# Antibody Fv variants against a fibronectin type-III domain of usherin

The target was a fibronectin type-III domain of human usherin: APMDLNSPVLKALGSACIEIKWMPPEKPNGIIINYFIYRRPAGIEEESVLFVWSEGALEFMDEGDTLRPFTLYEYRVRACNSKGSVESLWSLTQTLEA

The starting Fv, numbered sequentially along each chain, was: VH: QVQLQESGPGLVKPSETLSLTCTVSGFSVNKYGVHWVRQAPGKGLEWLGVIRYDGVTIYNTPFTSRLTISVDTSKNQFSLKLSSVTAADTAVYYCARGLQQRNPHWGQGTLVTVSS VL: EIVLTQSPDFQSVTPKEKVTITCRASQSVLRFLHWYQQKPDQSPKLLIKHATTLASGIPSRFSGSGSGTDFTLTINSLEAEDAATYYCQQALNLPLTFGQGTKLEIK

A model of the two together, with the target as the first chain:
Amino acid sequence: APMDLNSPVLKALGSACIEIKWMPPEKPNGIIINYFIYRRPAGIEEESVLFVWSEGALEFMDEGDTLRPFTLYEYRVRACNSKGSVESLWSLTQTLEA
Amino acid sequence: QVQLQESGPGLVKPSETLSLTCTVSGFSVNKYGVHWVRQAPGKGLEWLGVIRYDGVTIYNTPFTSRLTISVDTSKNQFSLKLSSVTAADTAVYYCARGLQQRNPHWGQGTLVTVSS
Amino acid sequence: EIVLTQSPDFQSVTPKEKVTITCRASQSVLRFLHWYQQKPDQSPKLLIKHATTLASGIPSRFSGSGSGTDFTLTINSLEAEDAATYYCQQALNLPLTFGQGTKLEIK
């Protein structure tokens, strides 16, 4: 399984737009085949939303009508190889005012 | 603006190597990779593999011994080579970007026929 | 590998009727399922992204529903131009997989 995944770097770019960037696990222990990004309103696990990374650079732009203005959100990443996965800790940011 | 265009020889003899290119525009090959998908005549779609922004390739299990996907960043081109072909490899071959995202982009496809 | 099974394989339908096509996944793909339309000699055309979201430029008679393992594509009032083969694609995990296809013909 991969090991040692740092939490993502977040940048609020608007009231409904957050940029997420991350690095590979420090110990990939194989080829990383998938990355998954999780978002929740700060501390509210029941409202977690999953996004899937695709073949591009290790970044994701979360934008659209599912984000609320001036609201705290947390993100974490999970990296998967053929043997298992590792999750990062959560990072926190706040969307801008409308 | 995102465009993908497959090209290749059209006809390949059995046991030889099928070689295709995918020329792209409207995005940086440093930031995006492509998937390759094929479709035998009258059949469904079959995912072959992907090359990522960092050059790492992941191949579908049946093809791991015969398939090579690569990129030439100076030409904005991705390439596919499939060795030791048989009639079963006759198909339309597509390159595509973003098959796991909200806005997949497909090339037009190119037919490759494997025949003596 | 996640197997997608579509139903039906083939359907002959009358214009103006409602058509429903299903896609069942062998394990949960959450919402990460696309629907494509493919006409002869053309590349697949995205209809529905992520189970329910209509792709740009697609007529509103198309809609998608479902999550997890069971998904439905609906054509509310079939038009002659909708004669095509329809595919679902899971977008959650590699290897990416497609349903076997559903061919619609017009009576």

All the complexes here were modelled, so structures and binding outcomes alike are predictions rather than measurements.

## CDR-H3 and CDR-L1 along the target's Val49 to Trp53 strand

The first design carried VH Q100Y, and its predicted binding fell short of the running best, at this point the starting Fv. VH Gln100 in CDR-H3 had rested against target Val52. The tyrosine kept that contact, reached target Trp53 and Ser54, and hydrogen-bonded to target Asn34. These added contacts did not explain the result, though a rigid ring may have suited the spot less well than a flexible amide. Glutamine stayed.

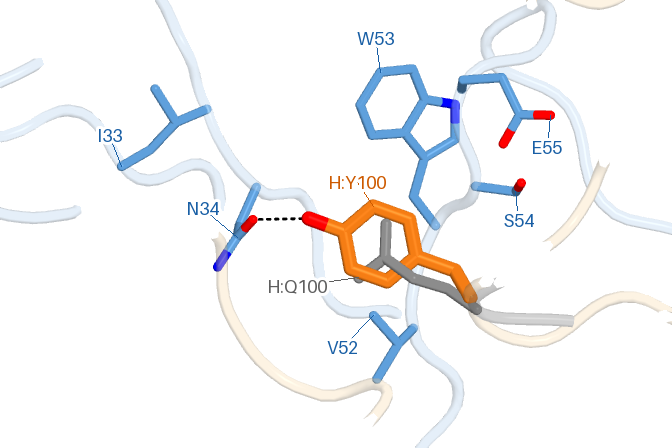
VH Q100Y, with the old side chain in gray, the new one in orange and target residues in blue, including Asn34, Val52, Trp53 and Ser54. Only one of the repeated predictions is pictured each time, with dashes for its possible hydrogen bonds; the text follows the consensus of the predictions, so the two can differ.

With VL L30N present, the binder's hold on the target was predicted to tighten. VL Leu30 in CDR-L1 had only grazed target Leu50, whereas the asparagine settled against it. Two leucines might look like the more natural pair, but the smaller, polar side chain perhaps let the loop sit closer while leaving less hydrophobic surface in solvent. This design became the running best.

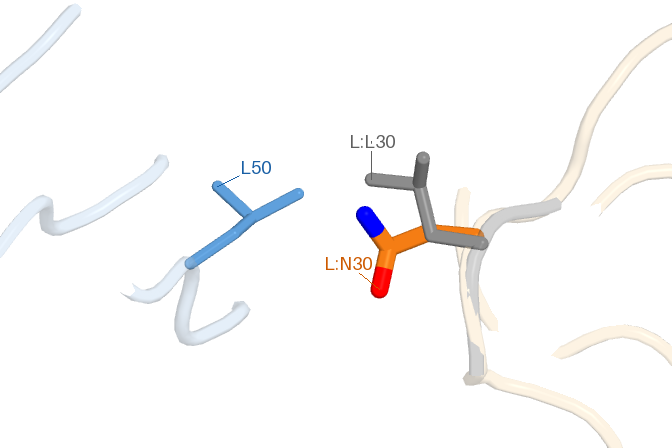
VL L30N beside target Leu50.

## CDR-H1 and the stretch from target Glu55 to Glu59

When introduced into this binder, VH N30S had no appreciable effect on computed binding. Neither asparagine nor serine made lasting contact with the target from this CDR-H1 position, so exchanging one small polar residue for another probably left the interface alone. The mutation was not carried forward.

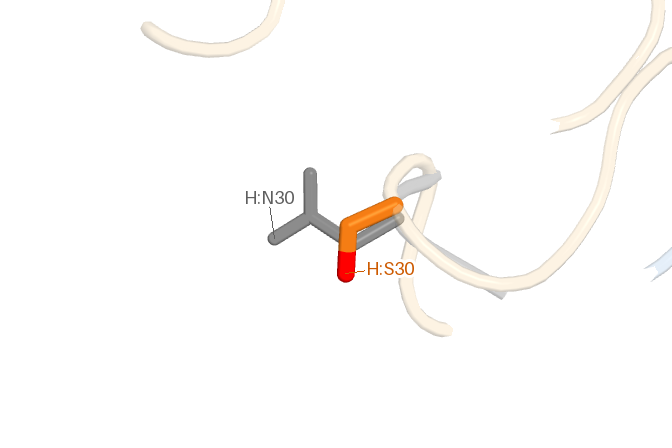
VH N30S, with no target residue near enough to be drawn.

The binder with VH K31H roughly matched the running best in predicted binding. VH Lys31 had formed a salt bridge with target Glu59 and a backbone-to-backbone hydrogen bond with target Ala57. Histidine kept the backbone bond and lay against Ala57, but gave up the salt bridge. Either the new packing compensated or the charge pair was worth little, as is common for salt bridges open to water. Lysine was retained.

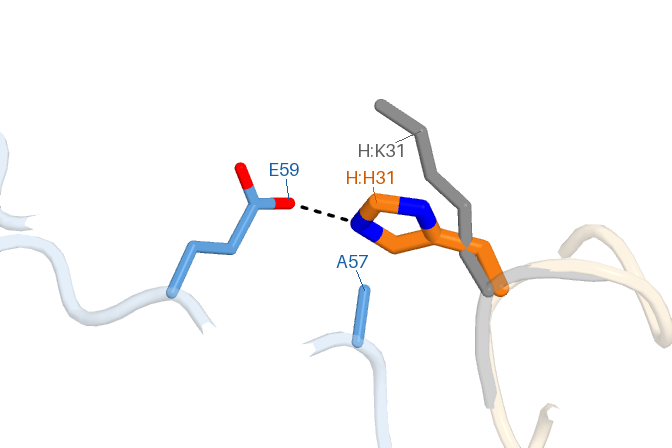
VH K31H with target Ala57 and Glu59.

With VH V34P installed, the Fv was predicted to be a far inferior binder. VH Val34 had just brushed target Glu55, and the proline had no stable contact with the target. Over in CDR-H3, VH Gln100 also came away from target Val52. Losing so marginal a contact at position 34 seemed too little to account for the drop. Proline removes a backbone NH and restricts the chain's geometry, so it more likely disturbed the base of CDR-H1, right beside VH His35, which hydrogen-bonded to target Glu55. The design was dropped.

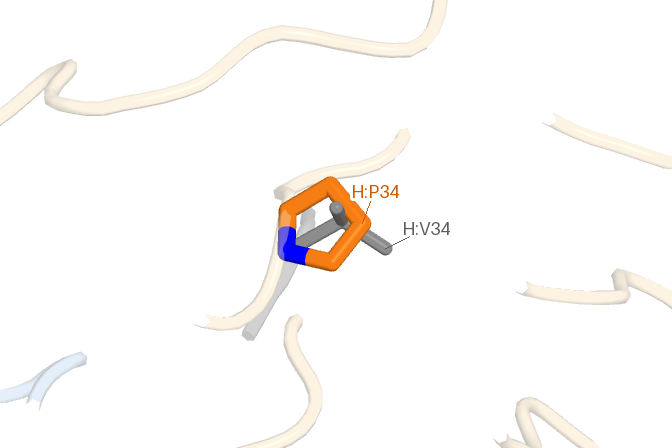
VH V34P, with no target residue within drawing range.

## CDR-L3 and CDR-H2 facing target Ile31 to Phe36

The VL N93E variant outperformed the running best in modelled binding. VL Asn93 in CDR-L3 had hydrogen-bonded to target Asn34. The glutamate hardly touched that residue, but the backbone of neighbouring VL Leu94 now bonded to it instead. No salt bridge appeared, so the benefit plausibly came from a small loop adjustment that offered Asn34 a better-placed partner. VL N93E joined VL L30N in the running best.

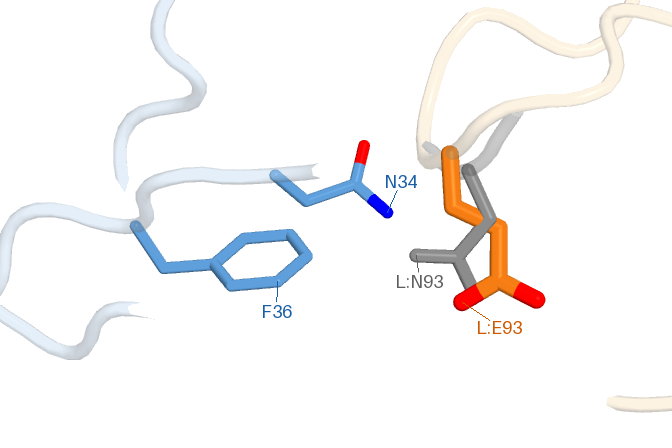
VL N93E near target Asn34 and Phe36.

Once VH T57P was added, the binder's grip was expected to strengthen. Threonine and proline both merely skimmed target Ile31 from this CDR-H2 position, and the differences lay nearby. VH Val56 came to rest on Ile31, while VH Arg52 stopped packing against target Glu55. Here the rigidity of proline may have favored a loop shape that brought two hydrophobic side chains together. The mutation was kept, so the running best now held VL L30N, VL N93E and VH T57P.

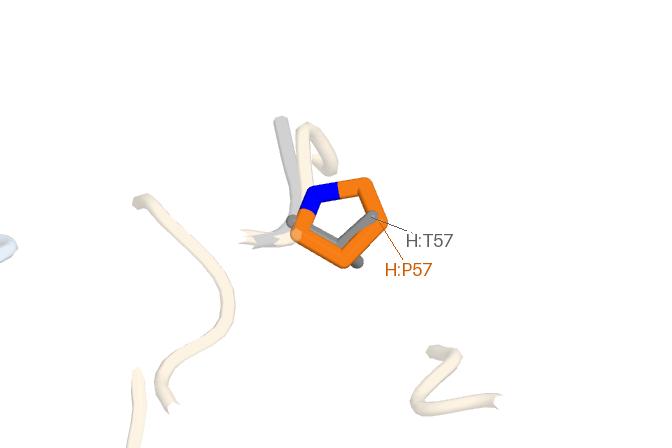
VH T57P, with no target residue close enough to appear.

## CDR-H3 and CDR-H1 around the target's Glu55 loop

Placed in that background, VH Q100I impaired predicted binding. In the running best, VH Gln100 now lay against target Ser54, and isoleucine touched both Ser54 and Val52. VH Gln101 gained contact with target Glu55 and a hydrogen bond to the backbone of target Gly56, but the backbone of VH Gly98 lost its hydrogen bond to Glu55. That loss may have contributed. Since tyrosine had also fared worse, the broader inference was that position 100 preferred a flexible, polar side chain to a more hydrophobic one. Glutamine again stayed.

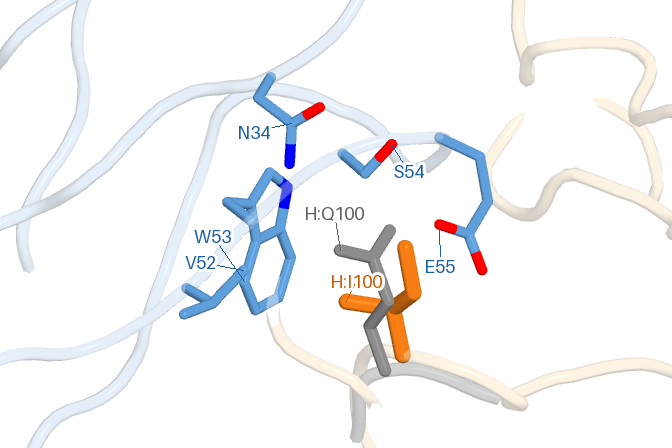
VH Q100I with target Asn34, Val52, Trp53, Ser54 and Glu55.

The binder with VH G98A was computed to bind less well than the running best. Alanine preserved the glycine's backbone hydrogen bond to target Glu55, but contacts shifted elsewhere. VH His35 gained a hydrogen bond to target Ser54, VH Gln101 met target Phe51, and VL Arg31 bonded to the backbone of target Val49. Meanwhile VL Asn30 left target Leu50, and VL Phe32 left both Leu50 and Phe51. The added methyl group may have altered CDR-H3 enough to change how CDR-L1 sat on the strand. Glycine was kept.

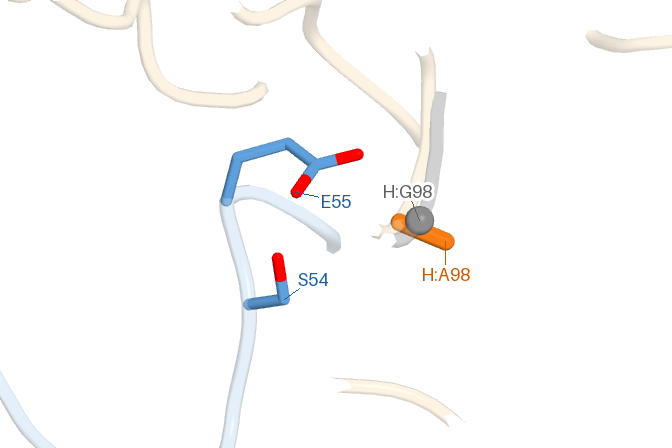
VH G98A next to target Ser54 and Glu55.

With VH L99W in place, the Fv came out as a much poorer binder in the predictions. VH Leu99 had made only glancing contact with target Glu55, while the tryptophan hydrogen-bonded to it through its backbone. VH Arg52 regained its packing against Glu55, and VH Gln100 reached target Phe51 and Trp53. However, VH Val56 lost target Ile31, and VH Ile58 lost both Ile31 and Ile33. The bulky indole possibly tilted the target away from this hydrophobic patch on CDR-H2. The mutation was discarded.

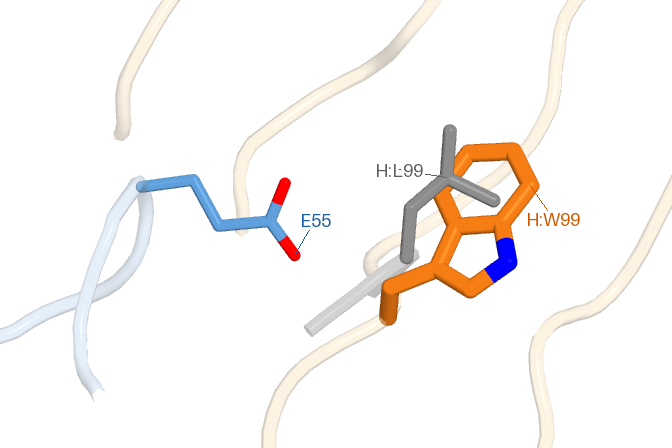
VH L99W beside target Glu55.

The VH K31H variant, now built on the updated running best, paralleled it in predicted binding. The backbone bond to target Ala57 again survived. In place of the lysine's salt bridge, histidine hydrogen-bonded to target Glu59 and packed against both Glu59 and Ala57. A similar result in two backgrounds suggested that the salt bridge was replaceable. The running best kept its lysine.

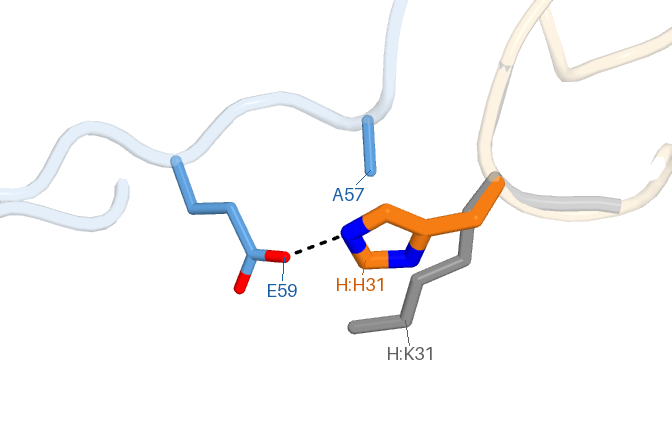
VH K31H in the updated background, with target Ala57 and Glu59.

## CDR-L3 near target Val52 and Phe36

With VL A91Y present, the modelled hold on the target loosened greatly. VL Ala91 had scarcely reached target Val52. Tyrosine packed against it, and VH Arg102 picked up target Phe51. At the same time, VL Asn30 came off target Leu50, VL Arg31 lost its hydrogen bond to the Leu50 backbone, and the VL Leu94 backbone lost its bond to target Asn34. The ring probably needed more room than was available and displaced both light-chain loops. Alanine stayed.

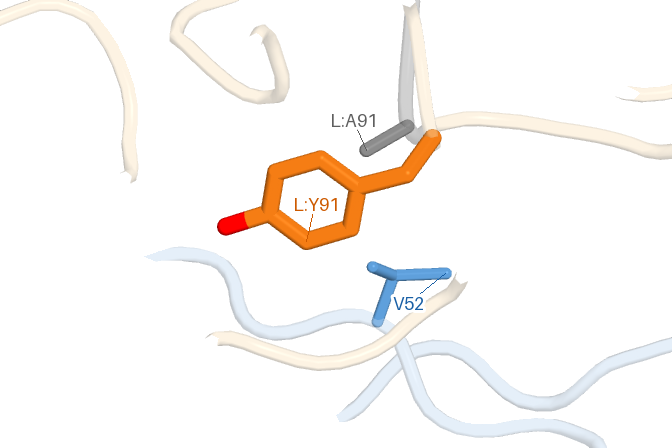
VL A91Y with target Val52.

When introduced into the running best, VL L92Y weakened predicted binding. Both leucine and tyrosine sat against target Phe36, so the aromatic pairing brought the position no new partner. VL Asn30 lost target Leu50, and VL Phe32 moved from target Leu50 and Phe51 to Val49. VL Arg31 gained a bond to the Val49 backbone, and VH Gln101 met Phe51. The pattern resembled that of VH G98A, suggesting that extra bulk had again nudged CDR-L1 along the strand. Leucine was retained.

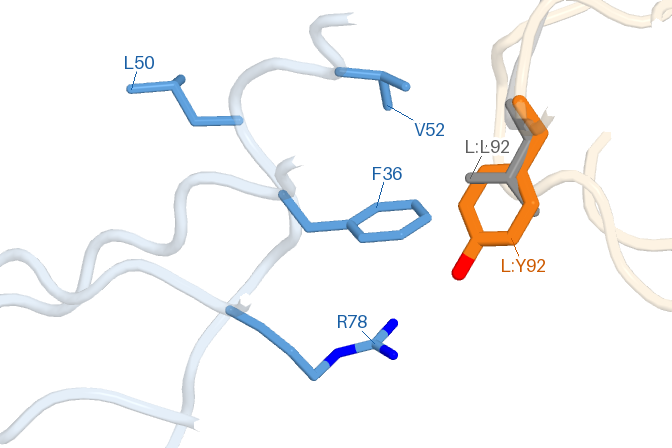
VL L92Y among target Phe36, Leu50, Val52 and Arg78.

The binder with VL A91F was predicted to underperform the running best by a wide margin. Like the alanine, phenylalanine only grazed target Val52, although VH Gln101 gained contact with target Glu55. The losses were those seen with tyrosine: VL Asn30 and Arg31 gave up their contacts with target Leu50, and VL Leu94 its bond to target Asn34. This pointed to the bulk of the ring, rather than the tyrosine hydroxyl, as the likely problem. The design was set aside.

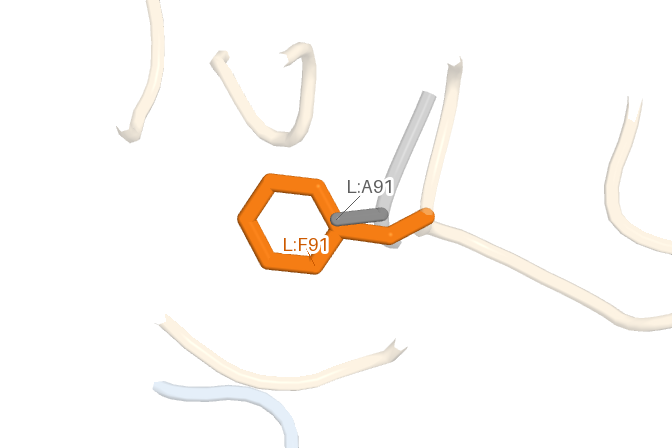
VL A91F, with no target residue near enough to be shown.

## CDR-H2 against target Trp53 to Leu58

With VH Y53N installed, the Fv was expected to be an inferior binder. VH Tyr53 had spread across target Trp53, Gly56, Ala57 and Leu58 while making a backbone-to-backbone hydrogen bond with target Glu55. Asparagine kept that bond but packed only against Gly56. A new bond between the backbones of VH Gly33 and target Glu55 apparently could not make up for the lost aromatic surface, and tyrosine stayed.

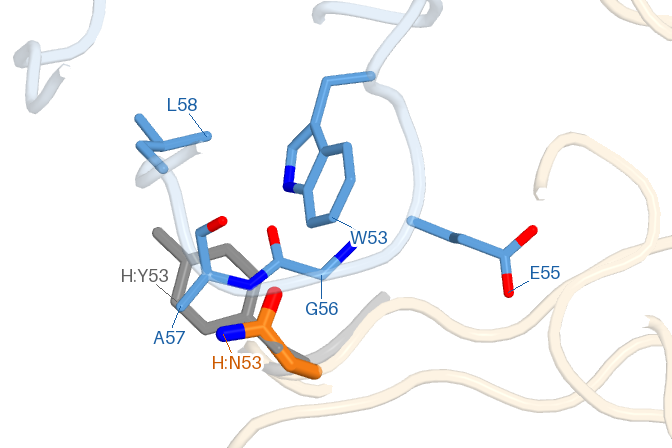
VH Y53N with target Trp53, Glu55, Gly56, Ala57 and Leu58.

## The interface as a whole

The best design overall combined VL L30N, VL N93E and VH T57P. It was predicted to bind far better than the starting Fv, and its interface was modelled with confidence.

Its sequence was: VH: QVQLQESGPGLVKPSETLSLTCTVSGFSVNKYGVHWVRQAPGKGLEWLGVIRYDGVPIYNTPFTSRLTISVDTSKNQFSLKLSSVTAADTAVYYCARGLQQRNPHWGQGTLVTVSS VL: EIVLTQSPDFQSVTPKEKVTITCRASQSVNRFLHWYQQKPDQSPKLLIKHATTLASGIPSRFSGSGSGTDFTLTINSLEAEDAATYYCQQALELPLTFGQGTKLEIK

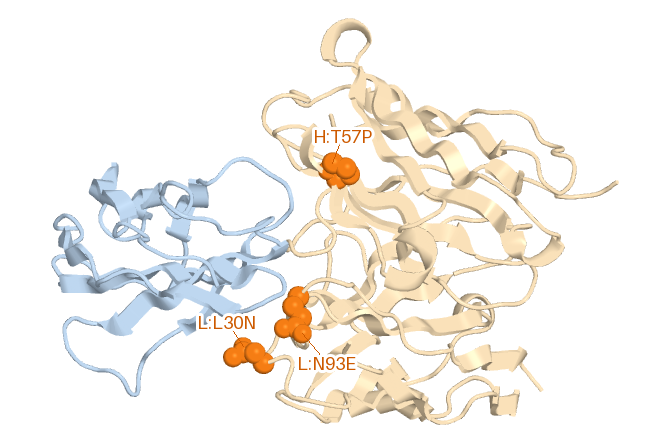
The final complex, with the target in pale blue, the binder in pale orange and the side chains from VL L30N, VL N93E and VH T57P as orange spheres.

The predictions favored a binder that surrounded target Glu55, with hydrogen bonds from VH His35 and the backbones of VH Tyr53 and Gly98, and packing from VH Val50. Around that loop they preferred a broad aromatic side chain at VH 53, glycine at VH 98, leucine over tryptophan at VH 99 and a flexible, polar glutamine at VH 100. Either lysine or histidine served at VH 31, opposite target Ala57 and Glu59.

At target Ile31 and Ile33, the favored design presented hydrophobic VH Val56 and Ile58 with a proline between them, while VH Arg52 bonded to the backbone of target Ile32. Along target Leu50 to Val52, it used a small polar asparagine at VL 30, a hydrogen bond from VL Arg31 and the ring of VL Phe32. In CDR-L3, the predictions favored alanine at VL 91, leucine at VL 92 against target Phe36, and glutamate at VL 93, with the VL Leu94 backbone bonding to target Asn34.

The changes they most disfavored were proline at VH 34, tryptophan at VH 99 and aromatic rings at VL 91. Added bulk in CDR-H3 or CDR-L3 often made new contacts, but predicted binding fell whenever it cost the packing on target Leu50 or on target Ile31 and Ile33.